# Designing a minibinder against a TfoX/Sxy family protein

The target was a TfoX/Sxy family protein from Pseudomonadota, possibly a single domain of a longer chain. The binding site lay mostly on its strands and their connecting loops, where aromatic side chains sat among several arginines.

Target sequence: MANSLAGEVAYTLRGLGDVEVRRFFAGSSLRLGGVQFAFVMKGVLYLRVNDLTRGKFEDAGCKPFSYAGGDRKMTVASYYEAPADVMEDPSMLRRWVRDAHRAAIQAKSAGRRGWQRRAKRT

Starting binder, a helical protein of 75 residues: SDKELQRLAERIMELAEELDSPAEIQEEVLRRALMLFAAGSALSPGEMEKILEKALSSKSPEEAREFLERVAESQ

Co-folded model of the target and the binder:
């Protein structure tokens, strides 16, 4: 547990509260107050983004999470790679995680029926 | 369309998080639903959400796969 990236990140973030690590697809999710703000897959931390924060990830050269299922590649635009310099600086990581957690909370409040918004626009 | 598939994948991940489904069922539901509904679906968004919730609540990856296949065949 402590030897995984998810475990190491959770330990670094302990000052923010109880960070829980759970299995999530082929990786691990990180939760704070029961809200998933990040996941780790294939050794990479992905943080929840919203329209206010996506730009700083893109400016850092980070890409959204992508899934290669069968013969297709799908992009999940709500999660982006954490920048390497953020990963190396616990103070920055905590600040970026607070932004991710806020984005995740906002998504749950506004998009608890995310399919409803999709339906209105399709 | 690729936008619709992207939204479907995002919704599956959100539901998996909310339902706290076992990881292997999460993987099967994502893979199978994207394959089966790649060309779109006649299902309303509400109907699709109920189907995904049921699939993610399955007792095994095989049960989830079989359920999704039956839904797709009924299209």

Every structure and binding effect described here came from computer models of the interface, and none was measured.

The binder's first helix initially ran from target R72 and M74, past V76, to F24 and F25. Its second helix lay against target R23, F25, A26 and Y67. Each mutant was built from the best design so far and compared with it.

## The second helix near target Y67

The first mutant carried R31Y, replacing a binder arginine that only grazed target Y67. The result was a predicted loss. The tyrosine found no stable partner and the binder shifted: its A9 and I12 reached the target, while its A23 left target F25. An aromatic ring offered near another evidently did not guarantee packing, and the altered pose may have cost more than it gained.

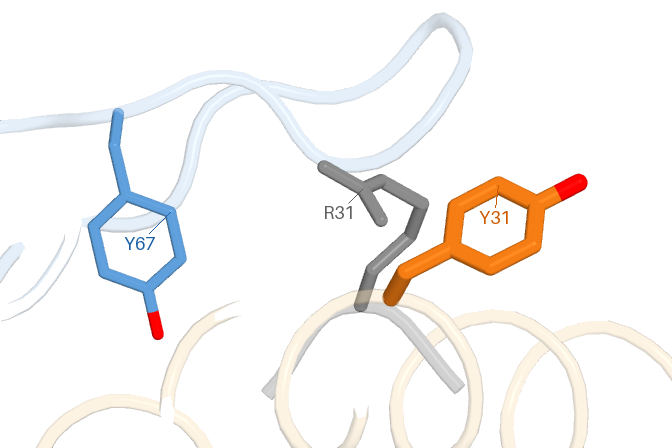
Binder R31Y beside target Y67, with the old side chain in gray, the new one in orange and target residues in blue. In every panel, a dashed line is a polar contact in that particular model; only those that persist from model to model count as bonds in the text.

L30A shortened a binder leucine that rested on target F25 and Y67. Predicted binding was about the same, and the mutation was not kept. The alanine still touched F25 but no longer reached Y67, which binder A9 now contacted. That exchange may explain why the smaller side chain was tolerated.

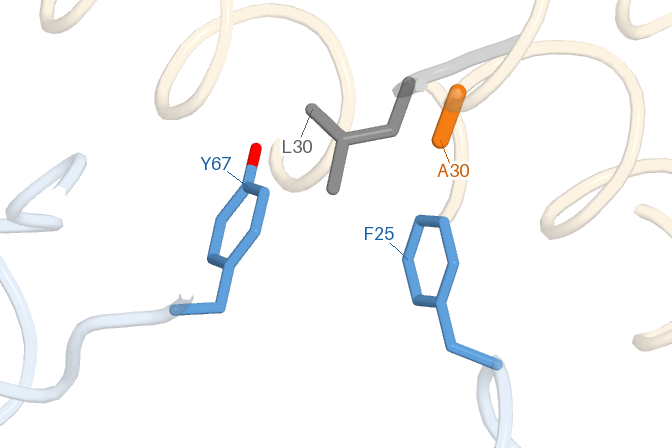
Binder L30A with target F25 and Y67.

## The first helix at target V76

R7E and E10G were made together. Binder R7 had no lasting target contact, whereas E10 packed against target V76 and hydrogen-bonded to the backbone of A77. The modelled interface deteriorated. E7 remained without a partner, and G10 barely reached V76. Glycine removes a side chain and tends to weaken helices, making it the likelier cause, although the two effects were not separated.

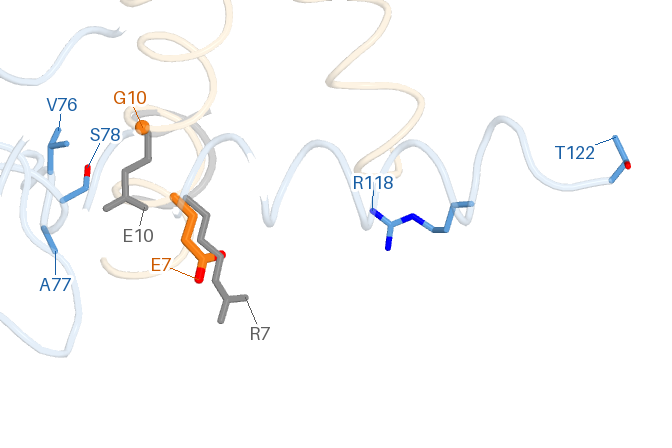
Binder R7E and E10G with target V76, A77 and S78.

## Around target F25

The next mutant combined E24R and Q26M. Binder E24 formed a salt bridge with target R23, while Q26 lay against target F24 and F25 and hydrogen-bonded to the F25 backbone. The pair brought a large predicted loss, and the binder could no longer be placed reliably. Arginine would face a like charge, and methionine cannot reproduce glutamine's hydrogen bonding. Either or both could have been responsible.

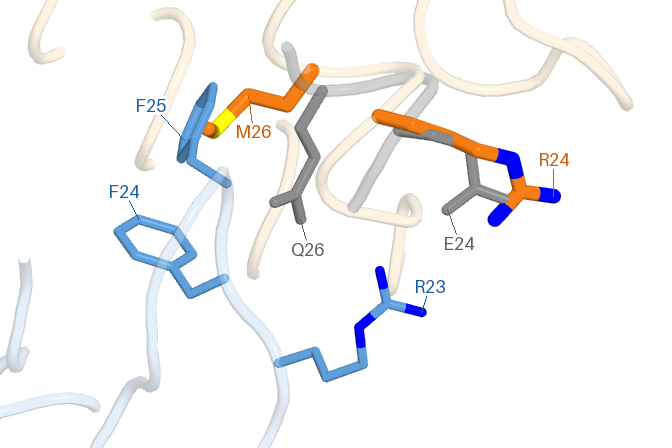
Binder E24R and Q26M, overlaid on the earlier design's pose, with target R23, F24 and F25.

A16R put a long, charged side chain where a binder alanine touched target F25. This was predicted to destabilize the complex severely, and no trustworthy binding pose emerged. An alanine in contact implies a close approach between helix and target, so there was probably too little room for arginine, whose charge also suits such a nonpolar spot poorly.

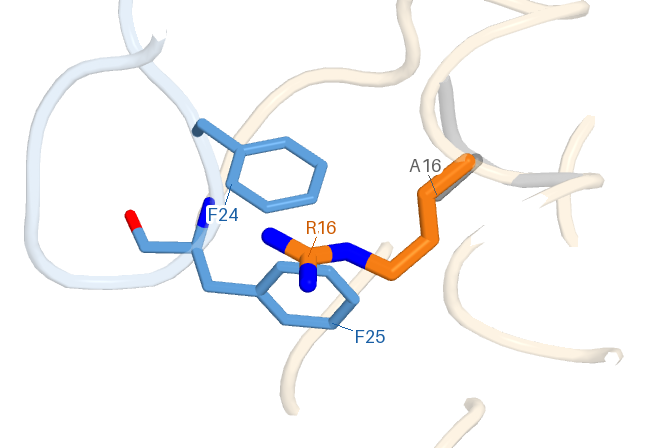
Binder A16R, overlaid on the earlier design's pose, with target F24 and F25.

## The first helix facing target Y67 and M74

A9I enlarged a binder alanine that made no consistent contact with the target. The modelled interface improved, and this mutant became the best design so far. The isoleucine packed against target Y67 and M74. Binder I12 also settled onto target F25, as binder A23 lost touch with it. The branched hydrocarbon probably filled space that alanine had left empty between the aromatic ring and the methionine.

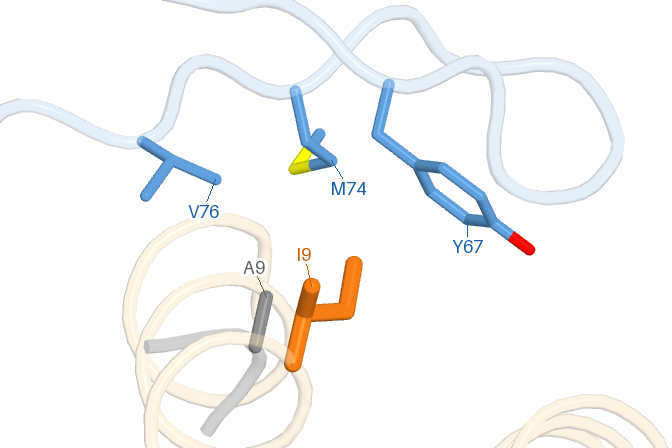
Binder A9I with target Y67, M74 and V76.

## The rim by target R23 and A26

With A9I in place, I12V and E27R were introduced together. Binder I12 contacted target F25, and E27 contacted both F25 and A26. Predicted binding was weaker. V12 still touched F25, and R27 kept the packing and added a hydrogen bond to the F25 backbone, but its positive charge came close to target R23. Repulsion was a plausible cause, though the smaller valine may have contributed.

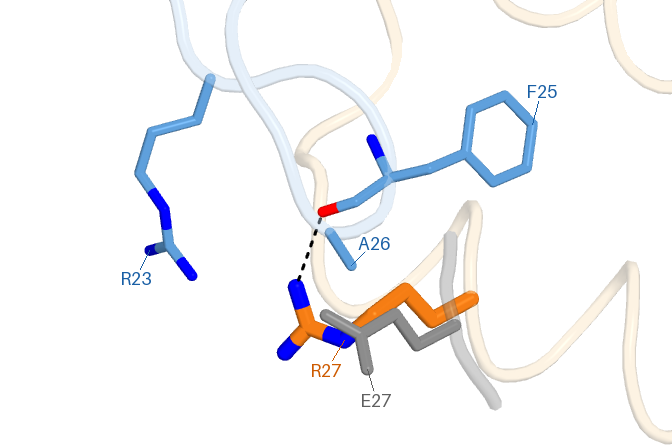
Binder E27R with target R23, F25 and A26.

E27K changed only that glutamate, which lay on target F25 and A26. It was predicted to diminish binding. The lysine touched F25 but not A26, and a backbone hydrogen bond between binder E17 and target R31 disappeared. Both basic replacements at position 27 had now accompanied losses, suggesting that positive charge fitted poorly beside this arginine-rich edge.

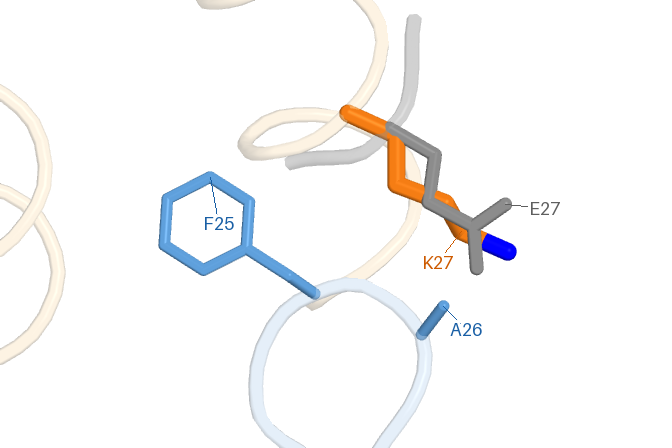
Binder E27K with target F25 and A26.

## The binder's loop at target R22 and R31

One mutant paired D20E with E49D. Binder D20, in the loop between the first two helices, formed salt bridges with target R22 and R31, while E49 in the third helix had no regular partner. The combination gave a predicted loss. E20 retained the salt bridges, D49 brushed target W115, and binder I9 lost its packing on target Y67. That distant change may have mattered, but the contacts did not show how either mutation would cause it.

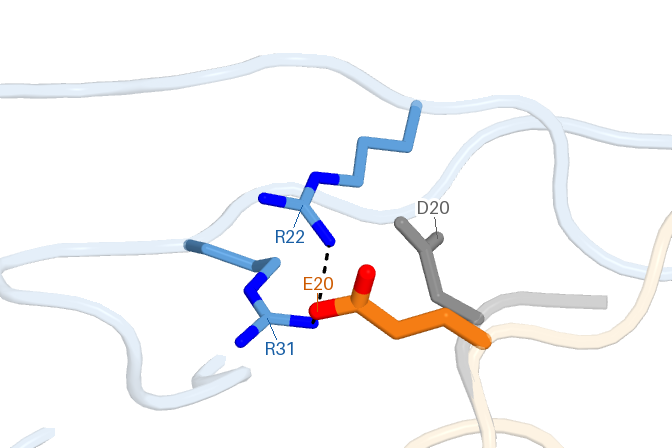
Binder D20E with target R22 and R31.

D20E was then made alone, lengthening the acid that bridged target R22 and R31. Predicted binding was essentially unchanged, so aspartate stayed. The glutamate held the same salt bridges and also packed against R31. Negative charge seemed to matter more here than exact length, and D20E by itself did not account for the preceding loss.

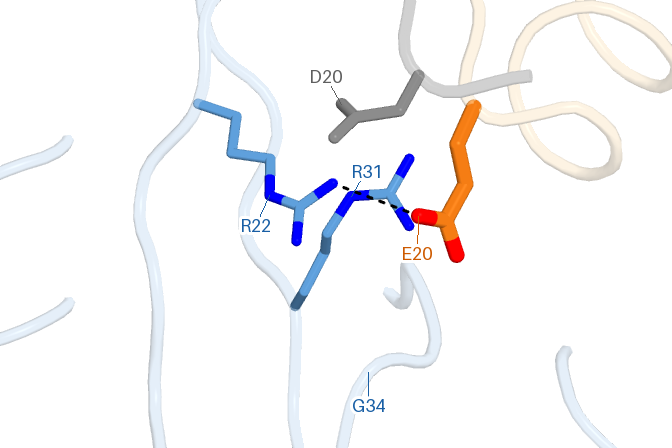
Binder D20E with target R22, R31 and G34.

## Acidic residues along the binder's helices

D2S replaced a binder aspartate that formed a salt bridge with target R72 and touched M74. It was predicted to destabilize the complex. The serine only skimmed M74, and binder I9 lost contact with target Y67, although a salt bridge appeared between binder E14 and target R48. Losing the charge pair with R72 probably loosened this end of the helix.

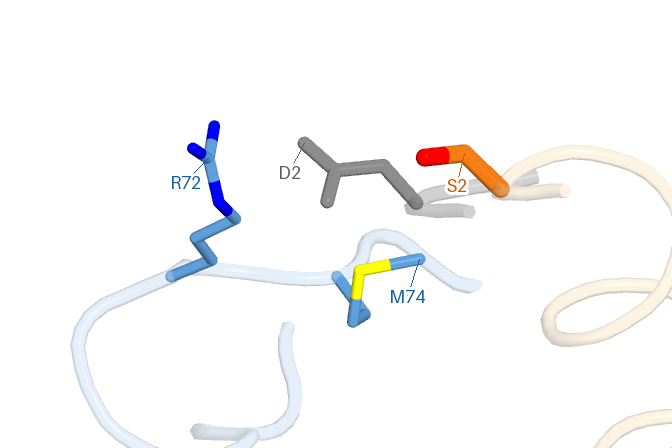
Binder D2S with target R72 and M74.

E10R reversed the charge of the binder glutamate lying against target V76. Predicted binding was far weaker, and the arginine made no sustained target contact. As with glycine earlier, the packing on V76 was largely or wholly lost, which suggested that glutamate fitted this spot particularly well. The contacts alone did not explain the size of the loss.

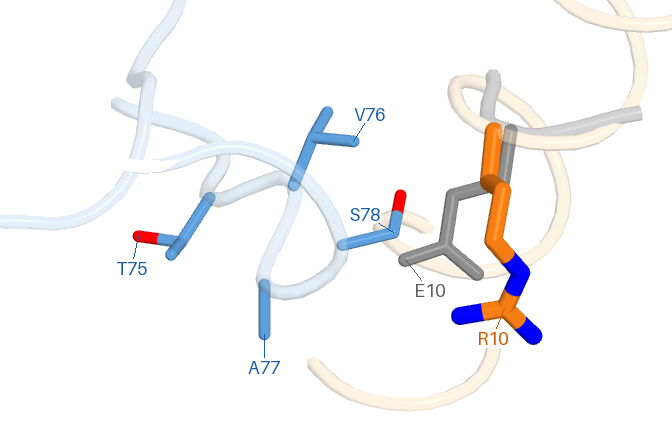
Binder E10R with target T75, V76, A77 and S78.

E18D and A38E changed two binder residues, in the first and second helices, that had no stable contact with the target. Together they were predicted to boost binding, and both were carried forward with A9I in the best design so far. D18 formed a salt bridge with target K108, binder L5 packed against target R72, and E38 stayed out of contact. The new salt bridge was the most visible explanation, but added negative charge near a basic surface might also have helped, and neither mutation was tested alone.

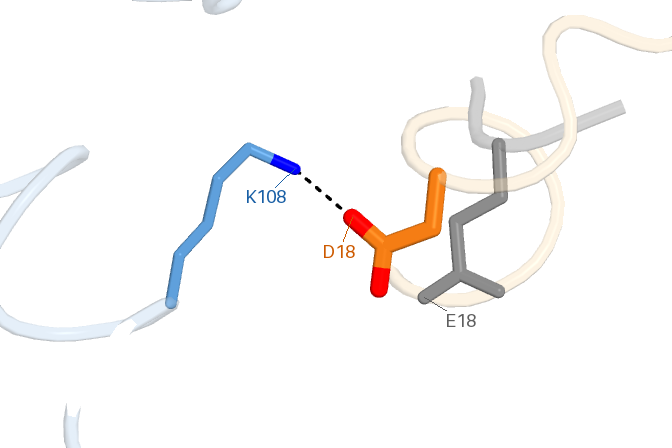
Binder E18D with target K108.

The following mutant combined D2E and M35R. Binder D2 was paired with target R72, and M35 had no persistent partner. The modelled interface deteriorated. E2 failed to keep the salt bridge and barely reached target M74, binder L5 came away from R72, and R35 made no lasting contact. Since serine had also lost this bridge, position 2 may need aspartate's length as well as its charge, though M35R could have shared the blame.

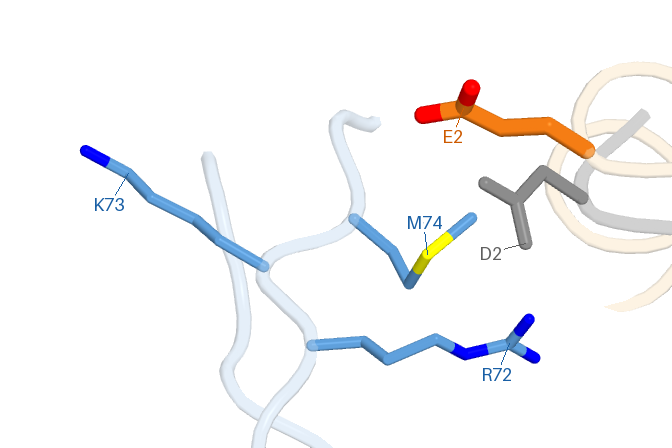
Binder D2E with target R72, K73 and M74.

## The third helix and the loop

E49D, now on its own, shortened a binder glutamate that lightly touched target Q116. The modelled interface held steady, and the mutation was not retained. The aspartate had no regular target contact, suggesting that this peripheral position contributed little. The earlier loss with D20E and E49D may therefore have depended on their combination, although the background design had changed since then.

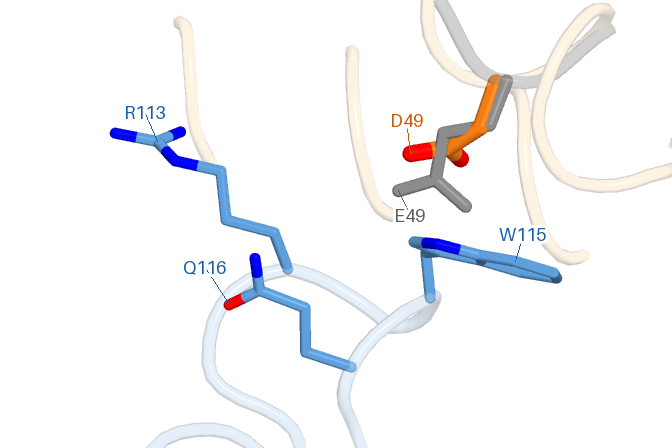
Binder E49D with target R113, W115 and Q116.

D20Y and Q26R were made together. Binder D20 bridged target R22 and R31 and packed on the latter, while Q26 lay against target F24 and F25 and hydrogen-bonded to the F25 backbone. The result was a large predicted loss, with no dependable pose for the binder. Tyrosine would remove the charge that paired with the arginines, and R26 would bring bulk and positive charge to a closely fitted spot. Their separate effects remained unknown.

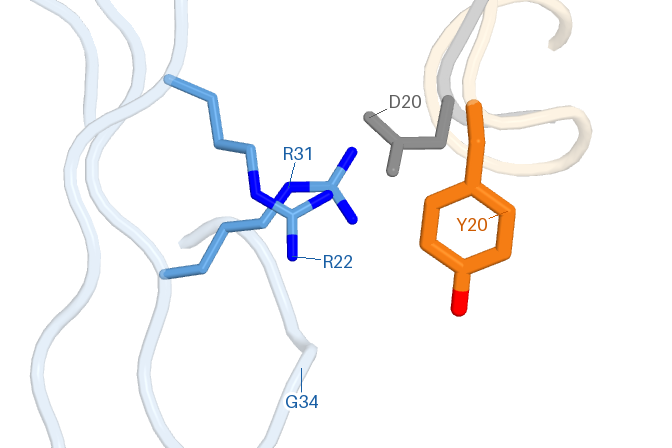
Binder D20Y, overlaid on the earlier design's pose, with target R22, R31 and G34.

## What this target wants from a binder

The best design overall carried A9I, E18D and A38E. Its predicted binding was stronger than that of the starting design, and its interface was modelled with confidence.

Final sequence: SDKELQRLIERIMELAEDLDSPAEIQEEVLRRALMLFEAGSALSPGEMEKILEKALSSKSPEEAREFLERVAESQ

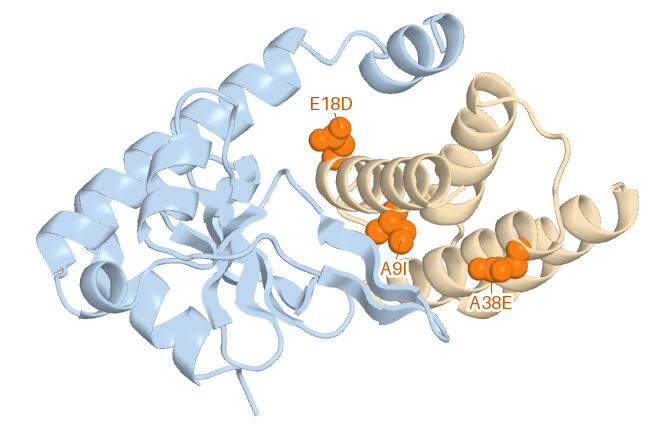
The final complex, with the target in pale blue, the binder in pale orange and side chains that differ from the start as orange spheres.

The predictions favored a nonpolar core fitted to the target's aromatic residues. Isoleucine at binder position 9, against target Y67 and M74, was the only gain traced to a single mutation. Binder I12, M13, A16 and L30 surrounded target F25, with M13 also reaching F24, F39, F65 and V76, although M13 was never varied. Position 16 appeared to need a small side chain, whereas position 30 tolerated leucine or alanine. Glutamine at 26 supplied both packing and a hydrogen bond to the target backbone, and both double mutants that replaced it fared very poorly.

Around that core, the predictions favored acidic binder residues: aspartate at 2 for target R72, aspartate or glutamate at 20 for R22 and R31, and probably aspartate at 18 for K108 and glutamate at 24 for R23. Glutamate was also preferred at 10, against target V76, and at 27, against F25 and A26. The changes to avoid, by these predictions, were positive charge at binder positions 10, 16 and 27, tyrosine at 31, and replacements that gave up the existing salt bridges or hydrogen bonds to the target backbone.